Q: The target is a YbaK/aminoacyl-tRNA synthetase-associated domain-containing protein from Tsukamurella.

Target sequence: MGRAVAGDRGRVSGSGLDRVRADAASRGLTVTVRERPAARSLEEAAAQMDLPPSRLVKSLVVRRGEGDYLFALVPGDRSIAWPKLRAVVGVNRLAMPPAEEALEATGYERGTITPIGARGGWPVYVDERIVGATVALGAGAHGHSAIVDADALIAAYDATVADISD

Starting nanobody, numbered sequentially along the chain: QWQLVESGGGLVQAGGSLRLSCTASGFTIDGYKMGWYRQTAGNEREWVAFILTSGYILYADSVKGRFTISRDNAKNTVYLQMNSLKPEDTAVYYCAASKRTGPEDQHWGQGTPVTVSS

This is the structural model for those sequences.
Amino acid sequence: MGRAVAGDRGRVSGSGLDRVRADAASRGLTVTVRERPAARSLEEAAAQMDLPPSRLVKSLVVRRGEGDYLFALVPGDRSIAWPKLRAVVGVNRLAMPPAEEALEATGYERGTITPIGARGGWPVYVDERIVGATVALGAGAHGHSAIVDADALIAAYDATVADISD
Amino acid sequence: QWQLVESGGGLVQAGGSLRLSCTASGFTIDGYKMGWYRQTAGNEREWVAFILTSGYILYADSVKGRFTISRDNAKNTVYLQMNSLKPEDTAVYYCAASKRTGPEDQHWGQGTPVTVSS
């Protein structure tokens, strides 16, 4: 076996923005991509985006089974409520995959994950608390956020809206 | 082979009502997110209302309380009841069917014009 180059772990960030823009355009979803400086806290990141912390939405990849995933979108100041999510999804077990598995499943590195333009076409579950709001979420590339209307996002991805956070 | 056909558009006075229909042939709508978009001259197409595969319903802010979307899977038809119409609602209205997995599974109608006179 020849030498393998370790560490080539999805550093191609430019293609992520292209996928986000292309997928949004094809769905009629208006997305504003903004550069986001490094922030030391959720509150600082929220201030930079001129949004409340609850509107910096986390896009989390969740494994439902072998090769079977979903996105959970929850407010930045909350976390997945696993019993609620399991009930909504209708399963007994869910797991957070490691970053390399999430990259393979979605085409996005940890910290850039978004349902917009993602590989796999996985179902999207959205916490009901973001309904009707403007939100920021991953943009497929480091140092960037995607600003969208949550209702438009929910419509675009045929998302399931439910109480899925604590 | 598959087709979406809109009907029910036309000219109406402000404050009036119209009911748009969109009937699918060549596929069944019950596996699809169904929606209405509209487009005015010189502007991009904008979404108006959706009914998701789950039954969850969304409206654009500009039409909330005035428009109602519904679906009848037995008739393979989706409806948009438009009440309290305003001149600003003047547009070509398009029916769309799509699945979450990608845009290549989208079906569009040809559009039905709606003109609301003041």

A: All structures and binding outcomes here are predicted rather than measured.

Q: What does Tyr32Leu + Tyr56Arg do to the binder?

A: It is predicted to improve binding greatly and becomes the reference. In CDR2, Tyr56 lies against target Ile154 and Val161, whereas Arg56 keeps only Val161. Position 32, in CDR1, has no steady contact either way. Framework Tyr37 gains contacts with target Arg27 and Gly28, while CDR3 loses several. That shift may explain the gain, but neither mutation can be credited alone.

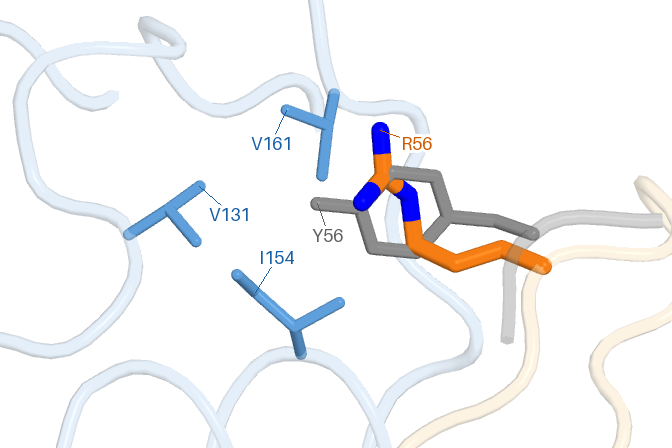
Tyr56Arg near target Val131, Ile154 and Val161, with the old side chain gray, the new one orange and target residues blue. Only one of the repeated predictions is pictured each time, with dashes for its possible hydrogen bonds; the description keeps to bonds found in a majority of the models.

Q: With both carried forward, what about Thr53Tyr + Pro103Asp?

A: This variant is far inferior by the score and has no reliable pose. In the reference, Thr53 in CDR2 hydrogen-bonds to target Asp158 through both backbone and side chain, an arrangement tyrosine may be too large for. Pro103, in CDR3, only grazes target Asp23 and Arg27.

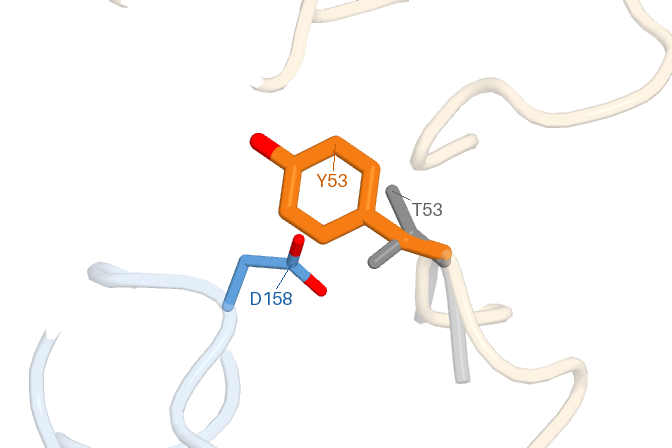
Thr53Tyr beside target Asp158, overlaid on the reference pose.

Q: And Leu52Tyr + Thr53Arg, both in CDR2?

A: It is expected to be a much weaker binder, with no dependable placement. Leu52 rests against target Ile154, Ala155 and Asp158, next to the Thr53 hydrogen bonds. Two larger side chains plausibly crowd this patch.

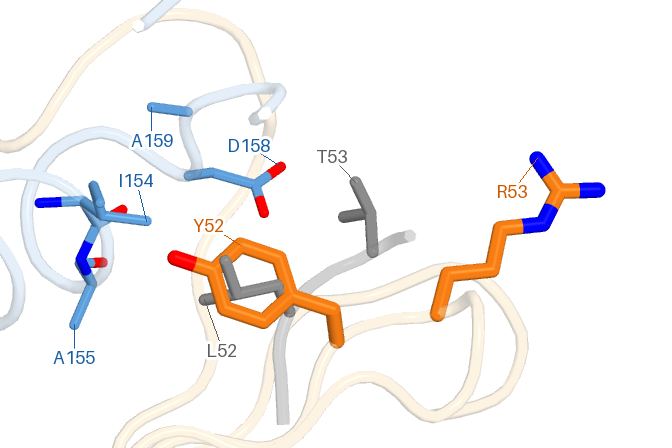
Leu52Tyr + Thr53Arg on the reference pose, near target Ile154, Ala155 and Asp158.

Q: How does Arg100Asn + Pro103Ser fare in CDR3?

A: The modelled interaction gets weaker. Position 100 has no steady partner before or after, and Ser103 brushes target Asp23 and Arg27 as proline does, adding Gly121. These contacts do not explain the decline.

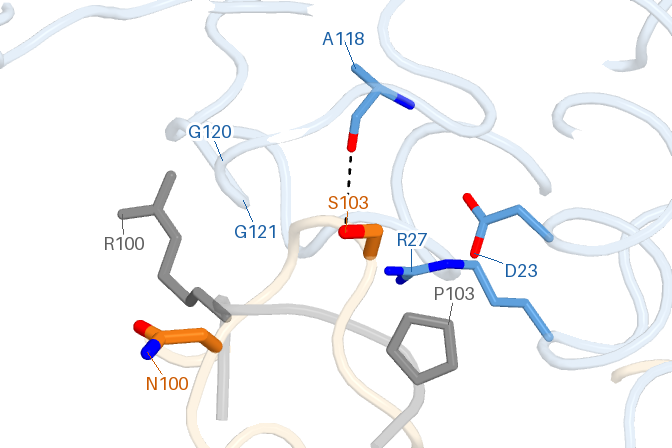
Arg100Asn + Pro103Ser near target Asp23, Arg27 and Gly121, with the reference laid onto the new pose.

Q: What happens with Lys33Arg + Arg56Phe?

A: It is predicted to impair binding severely. Lys33, in CDR1, hydrogen-bonds to the backbone of target Ala155 and Ala156; arginine's broader tip keeps only the Ala155 bond. Phe56 still meets target Val161, but binder Tyr37 stops packing against target Arg27 and Gly28. Either mutation could be responsible.

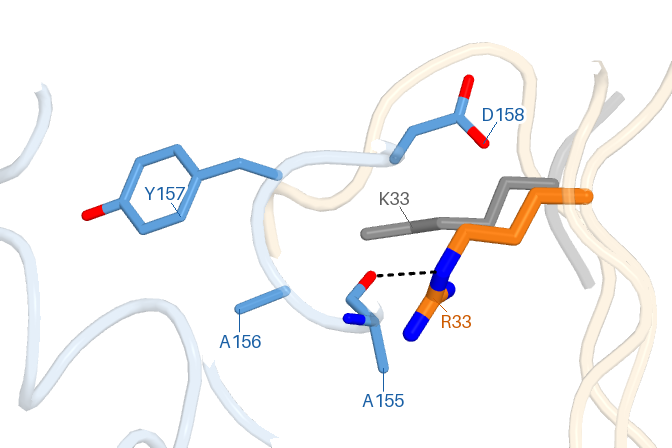
Lys33Arg beside target Ala155, Ala156 and Asp158.

Q: What about Leu52Ile + Arg56Glu?

A: The modelled interaction gets much weaker. The binder adopts a different pose, with Ile52 against target Ala47, Asp50, Leu51 and Pro52, and Glu56 against that same proline. A negative charge may be unwelcome at the original site, which includes target Asp151 and Asp158.

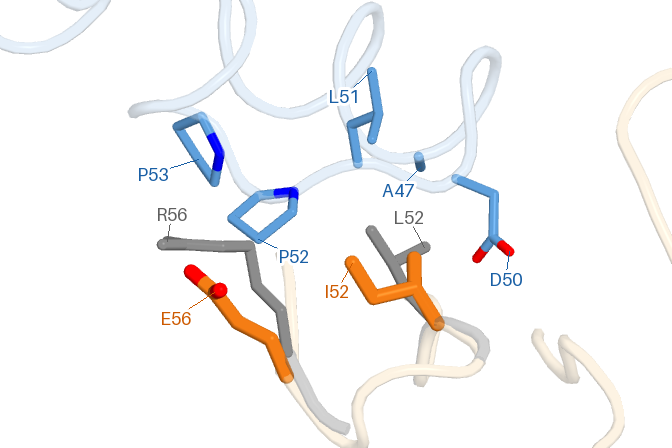
Leu52Ile + Arg56Glu near target Ala47, Asp50, Leu51 and Pro52, with the reference laid onto the new pose.

Q: And Thr53Ser + Arg56Tyr?

A: By the score, it is far inferior. Ser53 keeps the hydrogen bonds to target Asp158 but, lacking threonine's methyl group, loses the packing. Tyr56 still touches target Val161. Binder Tyr37 loses its packing with target Arg27 and Gly28, and binder Phe50 with target Ala155, so the cost may be spread across the interface.

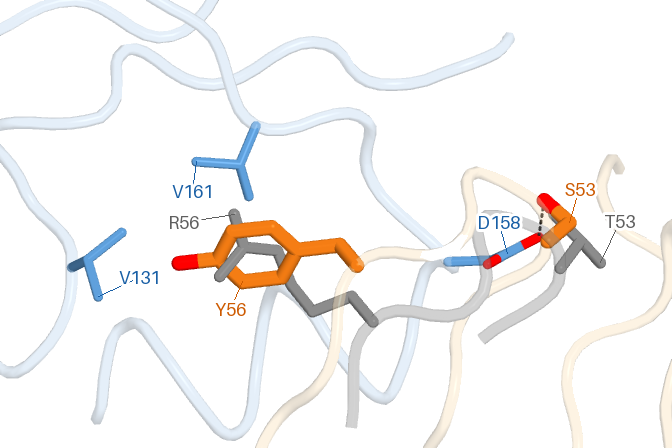
Thr53Ser + Arg56Tyr with target Val131, Asp158 and Val161.

Q: How does Leu52Arg + Leu58Asn compare?

A: A much weaker binder is expected, and its position is uncertain. In the reference, both CDR2 leucines cover target Ile154 and Ala155, with Leu58 also reaching Asp151. Polar replacements probably suit that nonpolar helix surface poorly.

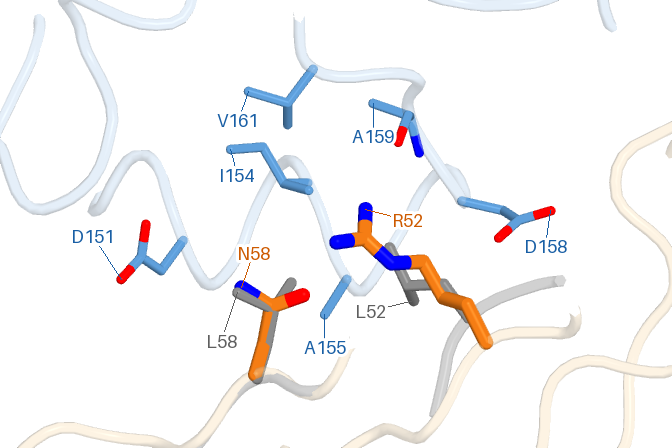
Leu52Arg + Leu58Asn on the reference pose, near target Asp151, Ile154, Ala155 and Asp158.

Q: What does Leu52Ile + Gly102Ser do?

A: It is superior by the score and becomes the reference. Ile52 keeps target Ala155 and Asp158 but gives up Ile154, while Ser102 in CDR3 loses glycine's faint touch on target Arg27. Those losses do not explain the gain, although binder Arg100 now hydrogen-bonds to target Thr160, which may help. Since isoleucine is tolerated here, Glu56 looks the likelier cause of the earlier change of pose.

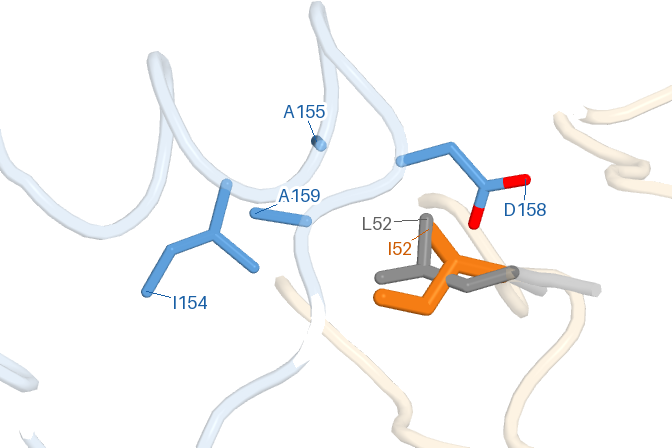
Leu52Ile beside target Ile154, Ala155 and Asp158.

Q: Building on that reference, what about Arg56Tyr + Arg100Lys?

A: The pair is predicted to impair binding sharply, and no clear pose emerges. Arg56 contacts target Val161 and Arg100 bonds to target Thr160. Lysine keeps the charge but may lack the reach, and Tyr56 removes a positive charge near an acidic surface.

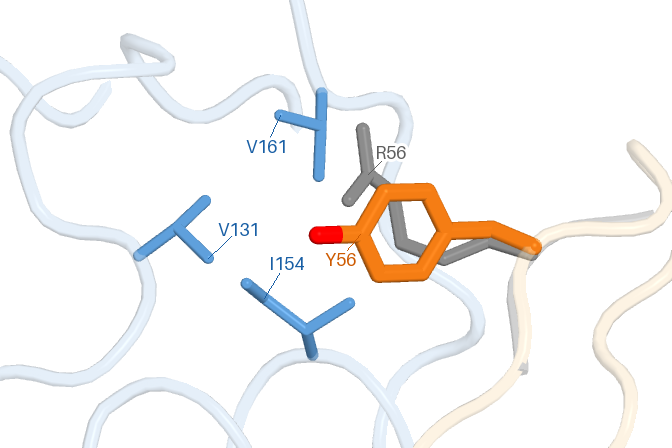
Arg56Tyr on the reference pose, near target Val131, Ile154 and Val161.

Q: And Thr53Val + Ser54Met in CDR2?

A: The modelled interaction gets far weaker, with no trustworthy placement. Valine resembles threonine in shape but lacks the hydroxyl that bonds to target Asp158. Ser54 only skims that aspartate, and methionine may add unwanted bulk.

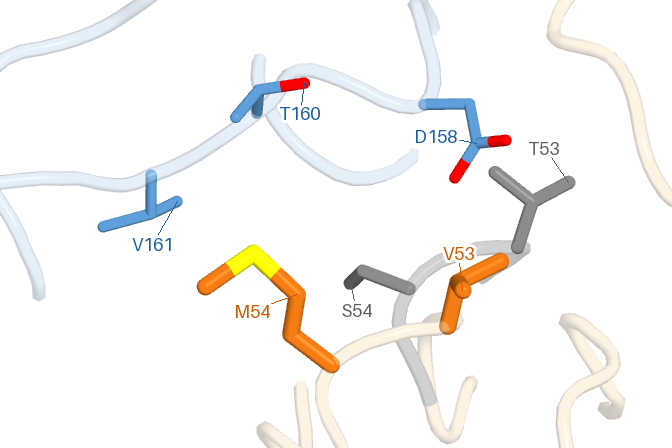
Thr53Val + Ser54Met with target Asp158, Thr160 and Val161.

Q: What comes of Lys33Met + Thr101Arg?

A: It is far inferior by the score and cannot be placed reliably. Methionine cannot donate lysine's hydrogen bonds to the backbone of target Ala155 and Ala156, a plausible cause. Thr101, in CDR3, has no steady contact, though arginine there could also interfere.

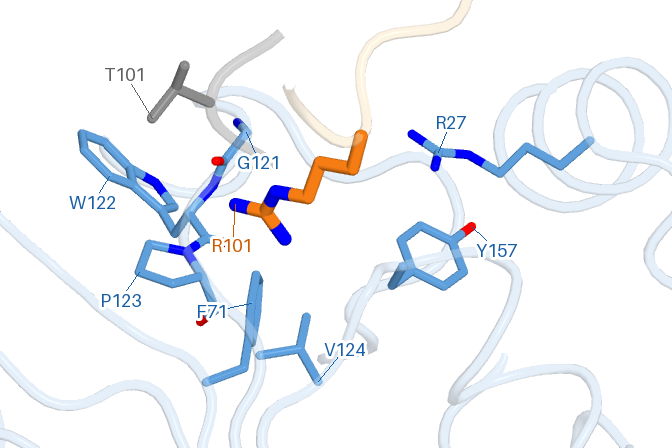
Thr101Arg on the reference pose, near target Arg27, Pro123 and Tyr157.

Q: How about Phe50Tyr + Arg100Glu?

A: This is expected to be a far weaker binder, with an unresolved pose. Phe50, in CDR2, sits against target Ala155, where an added hydroxyl may fit badly. Glu100 replaces the partner of target Thr160 and could be repelled by target Asp158.

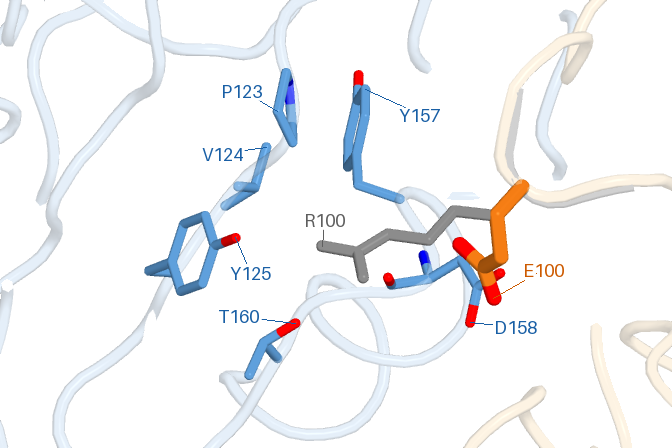
Arg100Glu on the reference pose, near target Tyr125, Asp158 and Thr160.

Q: And Arg56Tyr + Arg100Pro?

A: Again the modelled interaction gets much weaker, and no pose is convincing. Proline cannot supply arginine's hydrogen bond to target Thr160 and may reshape CDR3. Tyrosine also replaces the arginine beside target Val161, so the effects cannot be separated.

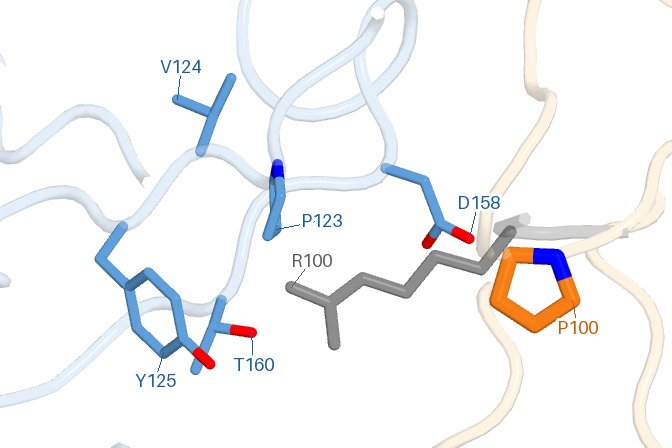
Arg100Pro on the reference pose, near target Tyr125, Asp158 and Thr160.

Q: What about Ile52Arg + Arg56Ile?

A: The swap is predicted to impair binding greatly, leaving the placement uncertain. Ile52 fits against target Ala155 and Asp158, where arginine may be too long despite its complementary charge. Ile56 might suit target Val161 but removes that position's charge.

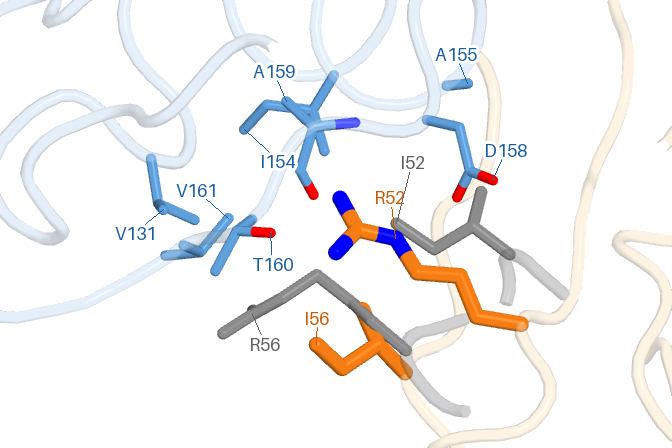
Ile52Arg + Arg56Ile on the reference pose, near target Ala155, Asp158 and Val161.

Q: How does Leu58Val + Arg100Lys fare?

A: It is inferior by the score. Val58 retains target Asp151 and Ala155 but no longer reaches Ile154, and Lys100 loses the bond to target Thr160. Both keep their chemical class, which suggests that reach matters.

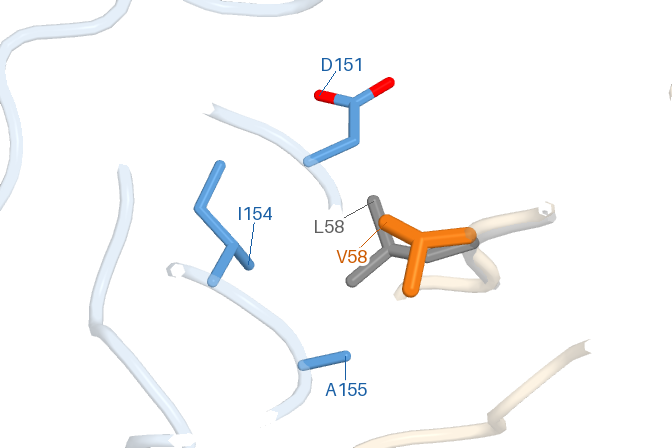
Leu58Val beside target Asp151, Ile154 and Ala155.

Q: And Lys33Met + Arg100Asn?

A: It is expected to be a much weaker binder, with no settled pose. Met33 cannot make lysine's bonds to the backbone of target Ala155 and Ala156, and Asn100 is probably too short to reach target Thr160.

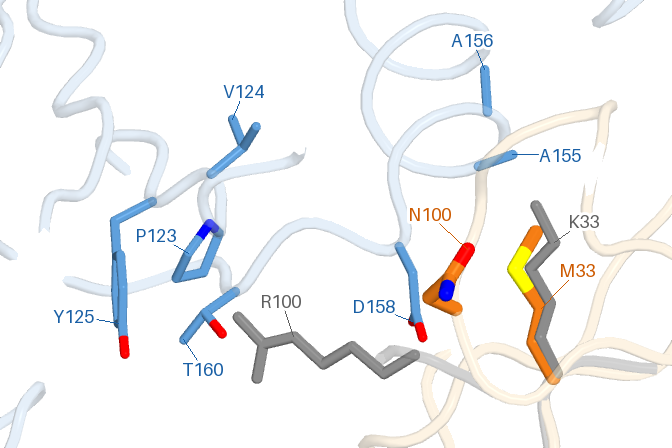
Lys33Met + Arg100Asn on the reference pose, near target Ala155, Ala156 and Thr160.

Q: Which design is best overall?

A: The one carrying Tyr32Leu + Leu52Ile + Tyr56Arg + Gly102Ser. It is far superior to the start by the score, and its interface is predicted with confidence.

Its sequence: QWQLVESGGGLVQAGGSLRLSCTASGFTIDGLKMGWYRQTAGNEREWVAFIITSGRILYADSVKGRFTISRDNAKNTVYLQMNSLKPEDTAVYYCAASKRTSPEDQHWGQGTPVTVSS

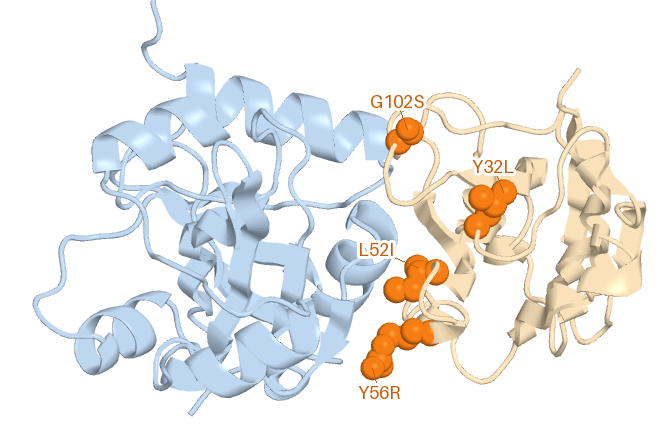
The whole final complex, with the target pale blue, the binder pale orange and side chains that differ from the start as orange spheres.

Q: What does this target want from a binder?

A: The predictions favor nonpolar cover for the target helix around Ile154 and Ala155: Phe50, isoleucine or leucine at 52, and Leu58, supported by framework Trp47. Around that core they favor hydrogen bonds from Lys33 to the backbone of target Ala155 and Ala156, from Thr53 to target Asp158, and from Arg100 to target Thr160. Arginine is preferred at 56, beside target Val161. In the framework, Tyr37 leans on target Arg27 and Lys64 forms a salt bridge with target Asp151, while Asp61 lies near the like charge of target Asp149.

They disfavor bulky residues at 52 and 53, loss of threonine's hydroxyl or methyl at 53, replacement of Lys33, shorter or polar side chains at 58, aromatics at 56, and acidic residues at 56 or 100. Because the mutations all come in pairs, each single-position preference remains an inference.